# Designing a minibinder for a bacterial Ig-like domain

One tyrosine on the target's surface meets side chains from neighbouring strands of the starting binder, at a site otherwise rich in aspartate and glutamate. The target is a bacterial Ig-like domain-containing protein from Bacilli, and the binder is an 84-residue miniprotein. Every structure and outcome here is a computed prediction, and none has been measured in the laboratory.

Target sequence: MTVKESSISTTGLTVIFENNSDEQGVYSEDFLLEEEVEGNWYEVPTIVDEYGFAEPGYELPPSKTEEFTVDWESLYGNLDSGNYRIIKSMANVREPGDYDDYYLAAQFTIE

Starting binder: GVSVRATVQRREDDIKVLLSALRPDEDDPDRYNIFRYVVRNVRRYSREELAERLEERIEELPEEVREALREAVEELLDEVEELR

The two are predicted to dock like this:
Amino acid sequence: MTVKESSISTTGLTVIFENNSDEQGVYSEDFLLEEEVEGNWYEVPTIVDEYGFAEPGYELPPSKTEEFTVDWESLYGNLDSGNYRIIKSMANVREPGDYDDYYLAAQFTIE
Amino acid sequence: GVSVRATVQRREDDIKVLLSALRPDEDDPDRYNIFRYVVRNVRRYSREELAERLEERIEELPEEVREALREAVEELLDEVEELR
């Protein structure tokens, strides 16, 4: 997963997924933001105490590239200047009931 | 199959809970539905208040998903009480 540099704003960005495997990928709107402070990563505080993400899951077929636009304003507001990463979960599904979850991360900077 | 998770994370002065469910779509077996719901700062809620908030979100889901999540929620609530 990479960040589309031209899309970076204080309220959102677009990520690019590449599935270089032979397994079906599935992702959703869920994400997490972390900020690098003094060489360590910390979860960015949300401006709300409760939140959910919409269904459904999105498909990322083998050998496909997909873009997904994230708008975090309702969860995080406007980010301050800093070094960040966006984290998204991905499921690789081999068969019904046979899948692995893992996390993808991509760094970005707010000037 | 429905796959559910309930996690509790403790950080200094914050306890965060996360509910999630992954299931095949009923109409298209090649599609999936993903439910995710987060509550932060759960120390501000009593066990009963937290249970009510989570149940309110679960009730919006299909019956199969609700039953699986309710079991996970009971374990999660016990874990939050141990961390208070």

The binder's third strand pairs with the target through backbone hydrogen bonds, while its first two strands, a loop and its first helix add side-chain contacts. Each round makes one change to the template, meaning the best design so far.

## The helix and the hydrophobic contacts

What does p.Arg53Asp, a charge reversal in the binder's first helix, do? The modelled interface deteriorates. In the template, Arg53 lies against target Glu50 and forms a salt bridge with it, whereas the variant cannot be placed reliably on the target. Aspartate probably turns an attraction into a repulsion, so the template keeps its arginine.

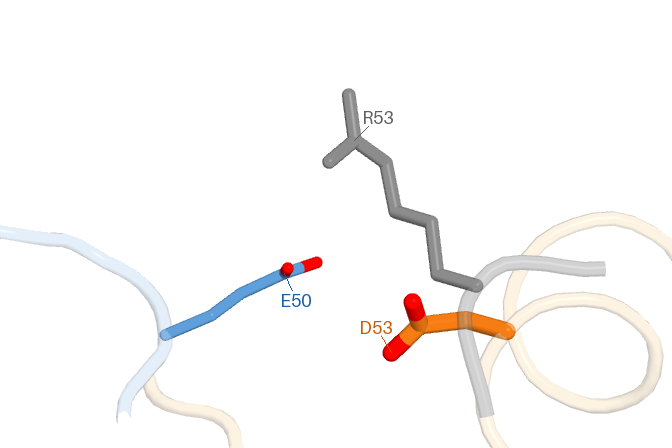
The change p.Arg53Asp beside target Glu50, with the old side chain in gray, the new one in orange and the target in blue. Dashes in these pictures mark polar contacts in a single prediction; the discussion ignores those that don't recur across predictions.

How does the design respond to p.Leu22Ala in its second strand? The variant is inferior by the score. Binder Leu22 rests against target Tyr99, and with alanine there the prediction finds no dependable arrangement of the two proteins. Leucine's branched hydrocarbon suits an aromatic neighbour, and a lone methyl group is likely too short to replace it. Leucine stays.

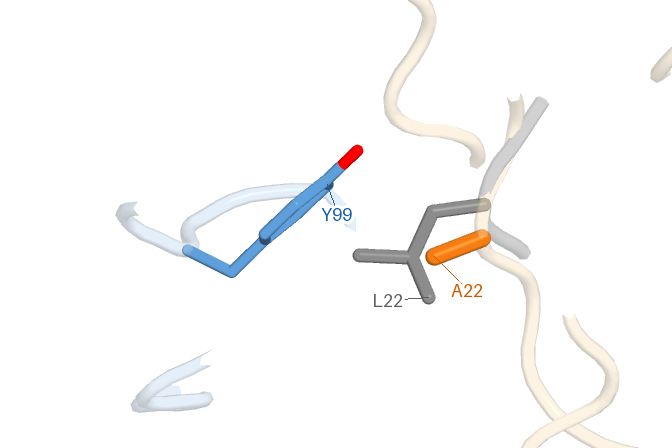
The change p.Leu22Ala, shown with target Tyr99.

What follows from p.Tyr32Ala in the third strand? This change makes the modelled interface deteriorate and is dropped. Binder Tyr32 touches target Val26 and Val93, and its backbone hydrogen-bonds to that of target Gly57. Alanine could in principle keep the backbone bond, yet the variant's placement is uncertain, which suggests that side-chain packing helps hold this part of the strand down.

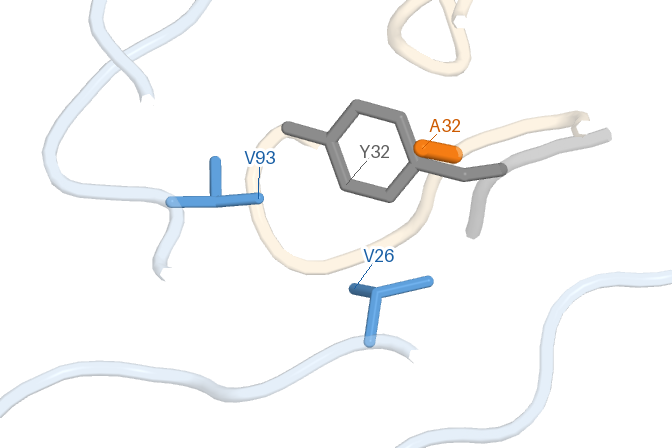
Target Val26 and Val93 around the change p.Tyr32Ala.

## Around target Glu43 and Asp49

How does p.Lys16Arg, which exchanges one positive side chain for another in the second strand, compare with the template? By the score it is inferior. Binder Lys16 forms a salt bridge with target Glu43, but the arginine variant yields no trustworthy complex. Charge alone seems insufficient, and the broad guanidinium group may fit less well than lysine's compact amine. Lysine is retained.

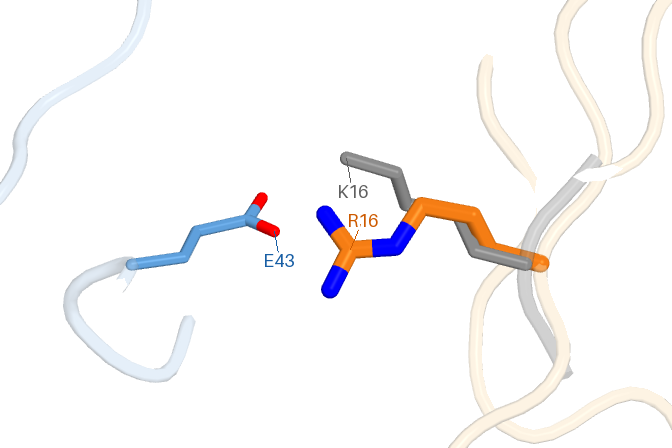
The change p.Lys16Arg, laid onto the template's pose beside target Glu43.

What happens with p.Arg40Phe at the end of the third strand? The modelled interface deteriorates, and Arg40 stays. This binder arginine lies against target Thr46 and Asp49 and pairs its backbone with that of Asp49. With phenylalanine, the binder has no well-defined position. A rigid, uncharged ring is plausibly a poor substitute for a flexible cation on such a polar, acidic patch.

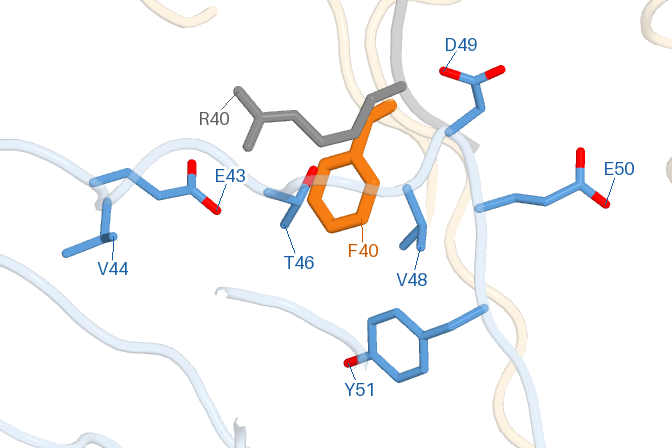
The change p.Arg40Phe among target residues including Thr46, Val48, Asp49 and Glu50.

What is the effect of p.Lys16Ile, which puts a branched hydrophobic residue in the second strand? The result is inferior by the score and is set aside. Isoleucine cannot reproduce lysine's salt bridge to target Glu43, and no reliable complex emerges. Isoleucine generally suits strands, but that apparently does not make up for losing lysine's reach and charged tip.

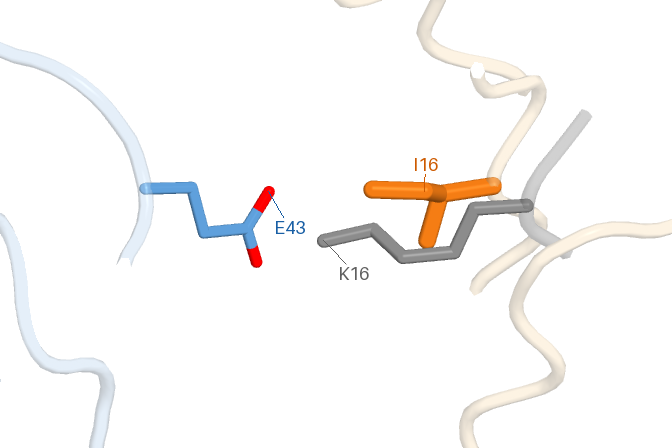
Target Glu43 next to the change p.Lys16Ile.

## The aromatic residues of the third strand

Does p.Phe35Leu alter the prediction? It does: the modelled interface deteriorates. Binder Phe35 only grazes target Glu55, yet the leucine variant cannot be positioned with any certainty. The contacts do not explain this, although the ring might support the binder's own fold. The template keeps phenylalanine.

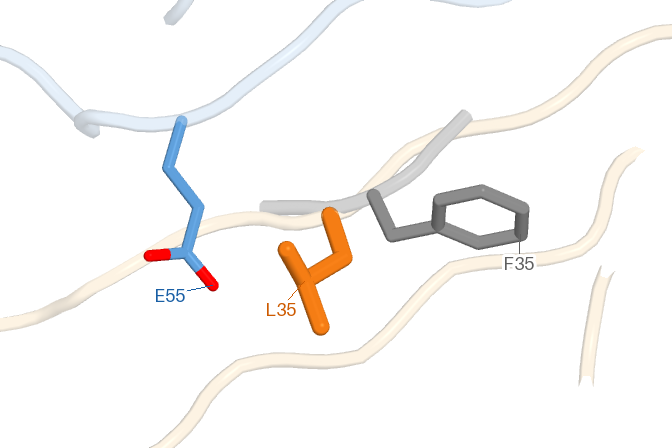
The change p.Phe35Leu, shown with target Glu55.

How does p.Tyr37Glu fare? It proves inferior by the score. Binder Tyr37 hydrogen-bonds to target Glu50 and lies along Glu50, Tyr51 and Gly52, while the variant has no dependable placement. Glutamate removes the aromatic surface and brings a negative charge toward an acidic residue, and either could be responsible. The change is discarded.

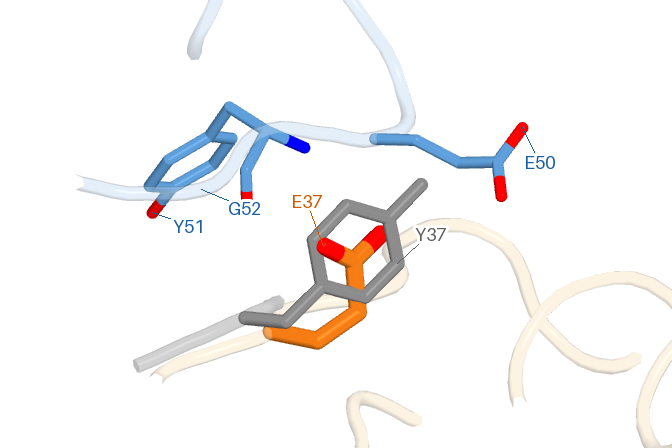
The change p.Tyr37Glu, laid onto the template's pose with target Glu50, Tyr51 and Gly52.

What comes of p.Tyr32Val? The modelled interface is about level with the template, which keeps its tyrosine. Valine preserves the contact with target Val26 and the backbone bond to Gly57, and it touches target Tyr99 in place of Val93. Taken with the alanine round, this suggests that position 32 needs some hydrophobic bulk but not necessarily a ring. Valine's preference for strands may also help.

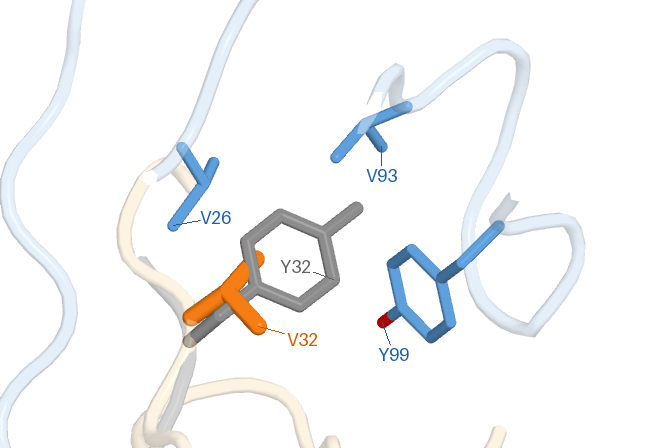
The change p.Tyr32Val amid target Val26, Val93 and Tyr99.

## The first and second strands

What does an aromatic side chain do in p.Lys16Tyr? The modelled interface deteriorates. The template's salt bridge to target Glu43 gives way to a complex too uncertain to interpret. With arginine, isoleucine and tyrosine all inferior, the position appears to favor lysine's particular combination of charge and shape, and Lys16 remains.

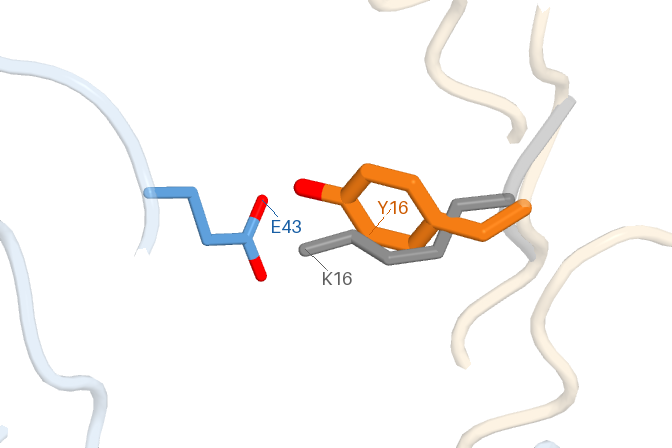
The change p.Lys16Tyr, laid onto the template's pose near target Glu43.

Where does p.Arg11Asn, in the first strand, leave the design? It is far superior by the score and becomes the template. Binder Arg11 touches target Glu43 and forms a salt bridge with it, whereas Asn11 makes no consistent contact with the target. Elsewhere, binder Ile34 loses its contact with target Gly57.

These losses do not explain the gain. One possibility is that Arg11 and Lys16 crowd like charges around the same glutamate, and that removing the arginine lets the binder settle differently. A salt bridge seen in a model is not necessarily helping.

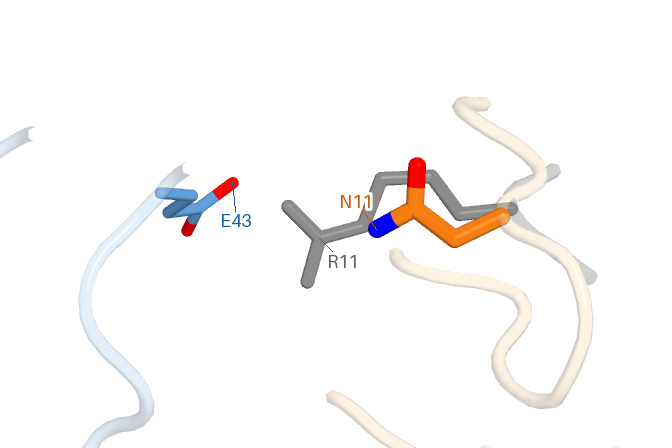
Target Glu43 beside the change p.Arg11Asn.

With Asn11 carried forward, what does p.Ser3Ala do in the same strand? The design is essentially unchanged by the score. In the current template, binder Ser3 touches target Tyr99 and hydrogen-bonds to it through both backbone and side chain. Alanine keeps only the packing, so those bonds seem to add little, perhaps because water can satisfy the same groups. Serine stays.

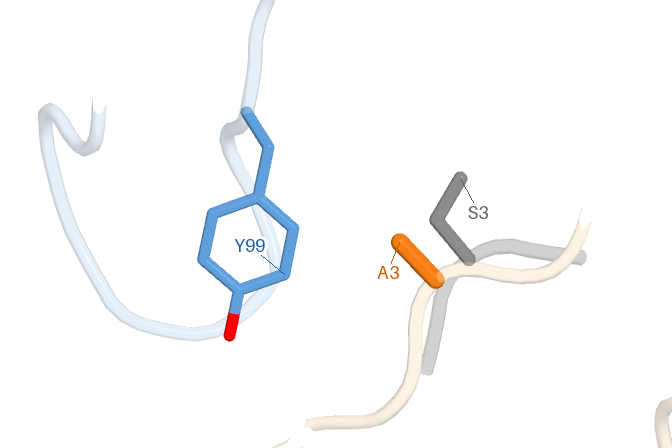
The change p.Ser3Ala, shown with target Tyr99.

## Along the third strand

How does the larger side chain of p.Ile34Trp affect the design? The modelled interface improves greatly, and the variant becomes the template. Before the change, binder Ile34 touches target Ser28 and pairs its backbone with that of Glu55. Tryptophan keeps that backbone bond and reaches target Ser89, Met90, Ala91 and Asp101. Binder Gly1 also gains a backbone hydrogen bond to target Tyr99.

The broad indole probably covers strand surface that isoleucine cannot reach, with the small side chains of Ser89 and Ala91 leaving it room.

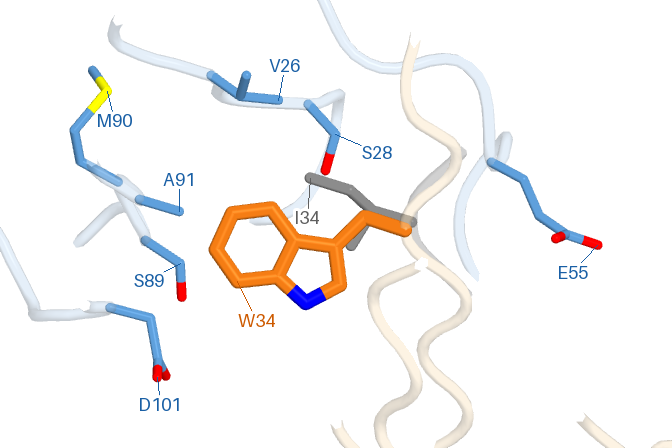
The change p.Ile34Trp among target residues including Ser28, Glu55, Ser89, Met90, Ala91 and Asp101.

What results from p.Tyr37Phe, which removes a hydroxyl group? The modelled interface holds about steady, and the template is kept. Phenylalanine still lies against target Glu50 and Tyr51, but lacks tyrosine's hydrogen bond to Glu50 and its contact with Gly52. Since glutamate here is inferior and phenylalanine is tolerated, the ring probably matters more than the hydroxyl.

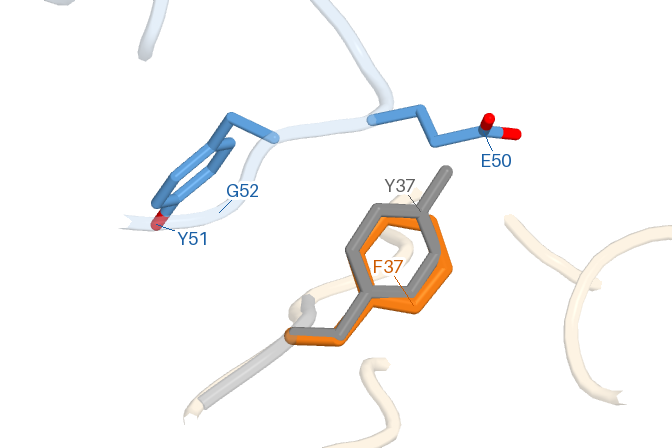
Target Glu50, Tyr51 and Gly52 around the change p.Tyr37Phe.

Does the more polar side chain of p.Val39Asn make a difference? By the score, the two designs are comparable. Either residue touches target Glu50, though contacts shift elsewhere. Binder Trp34 now meets target Ser28, binder Arg36 meets target Phe53, and binder Arg40 hydrogen-bonds to the backbone of target Val44. Meanwhile, packing is lost between binder Tyr37 and target Tyr51, and between binder Arg40 and Arg44 and target Asp49. The gains and losses may roughly cancel, and valine stays.

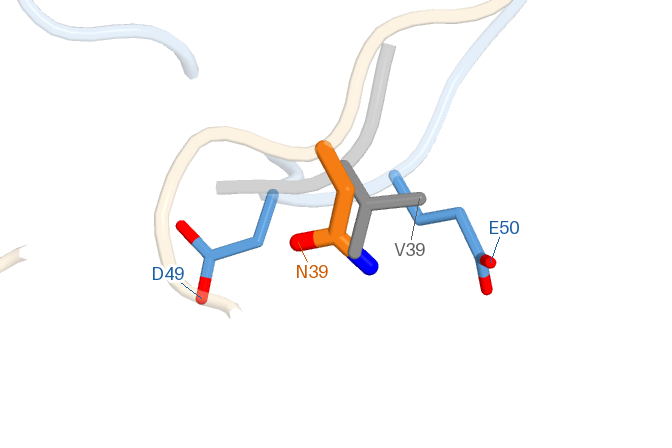
The change p.Val39Asn beside target Asp49 and Glu50.

How does the template take to p.Trp34Glu? The modelled interface deteriorates sharply. Binder Trp34 spreads over target Ser89, Met90, Ala91 and Asp101 while bonding to the Glu55 backbone, but the glutamate variant finds no credible position. It likely both gives up the broad packing surface and brings a repelling charge near Asp101. Tryptophan is retained.

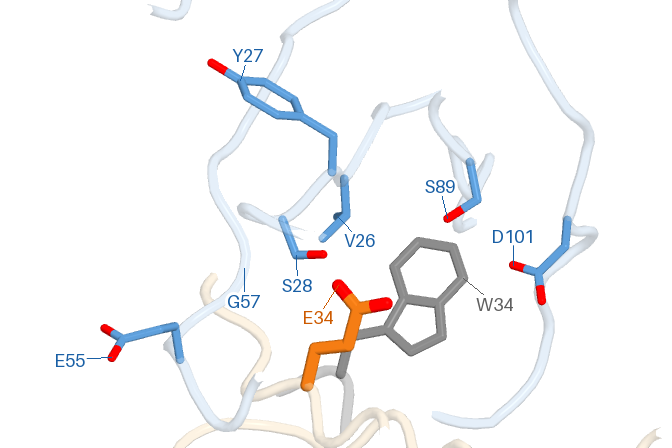
The change p.Trp34Glu with target residues including Ser28, Glu55, Ser89 and Asp101.

## The whole interface

The best design carries p.Arg11Asn and p.Ile34Trp. It is far superior to the start by the score, and its interface is predicted with confidence.

Final binder: GVSVRATVQRNEDDIKVLLSALRPDEDDPDRYNWFRYVVRNVRRYSREELAERLEERIEELPEEVREALREAVEELLDEVEELR

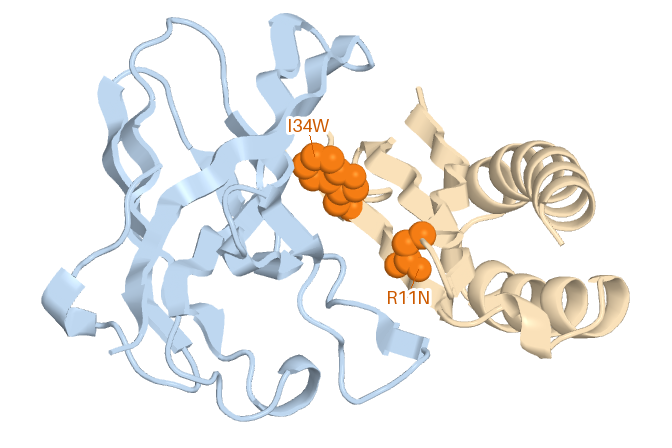
The whole final complex, with the target in pale blue, the binder in pale orange and the side chains from p.Arg11Asn and p.Ile34Trp as orange spheres.

The predictions favor a binder whose third strand pairs with the target's backbone through positions 32, 34, 38 and 40, and which presents a large aromatic residue at 34 toward target Ser89, Met90 and Ala91. They also favor tyrosine or valine at 32, phenylalanine at 35, an aromatic ring at 37 and leucine at 22 against target Tyr99. Positive charge is favored in particular places: lysine at 16 for target Glu43, arginine at 40 near Asp49 and arginine at 53 for Glu50. Alanine at 3 and asparagine at 39 are tolerated without predicted benefit.

The same predictions argue against acidic residues at binder positions 34, 37 and 53, against trimming 22 or 32 to alanine, and against replacing Lys16, even with arginine. Nor do they reward every cation facing this acidic site: at position 11 they favor a neutral asparagine over an arginine that bridges to target Glu43.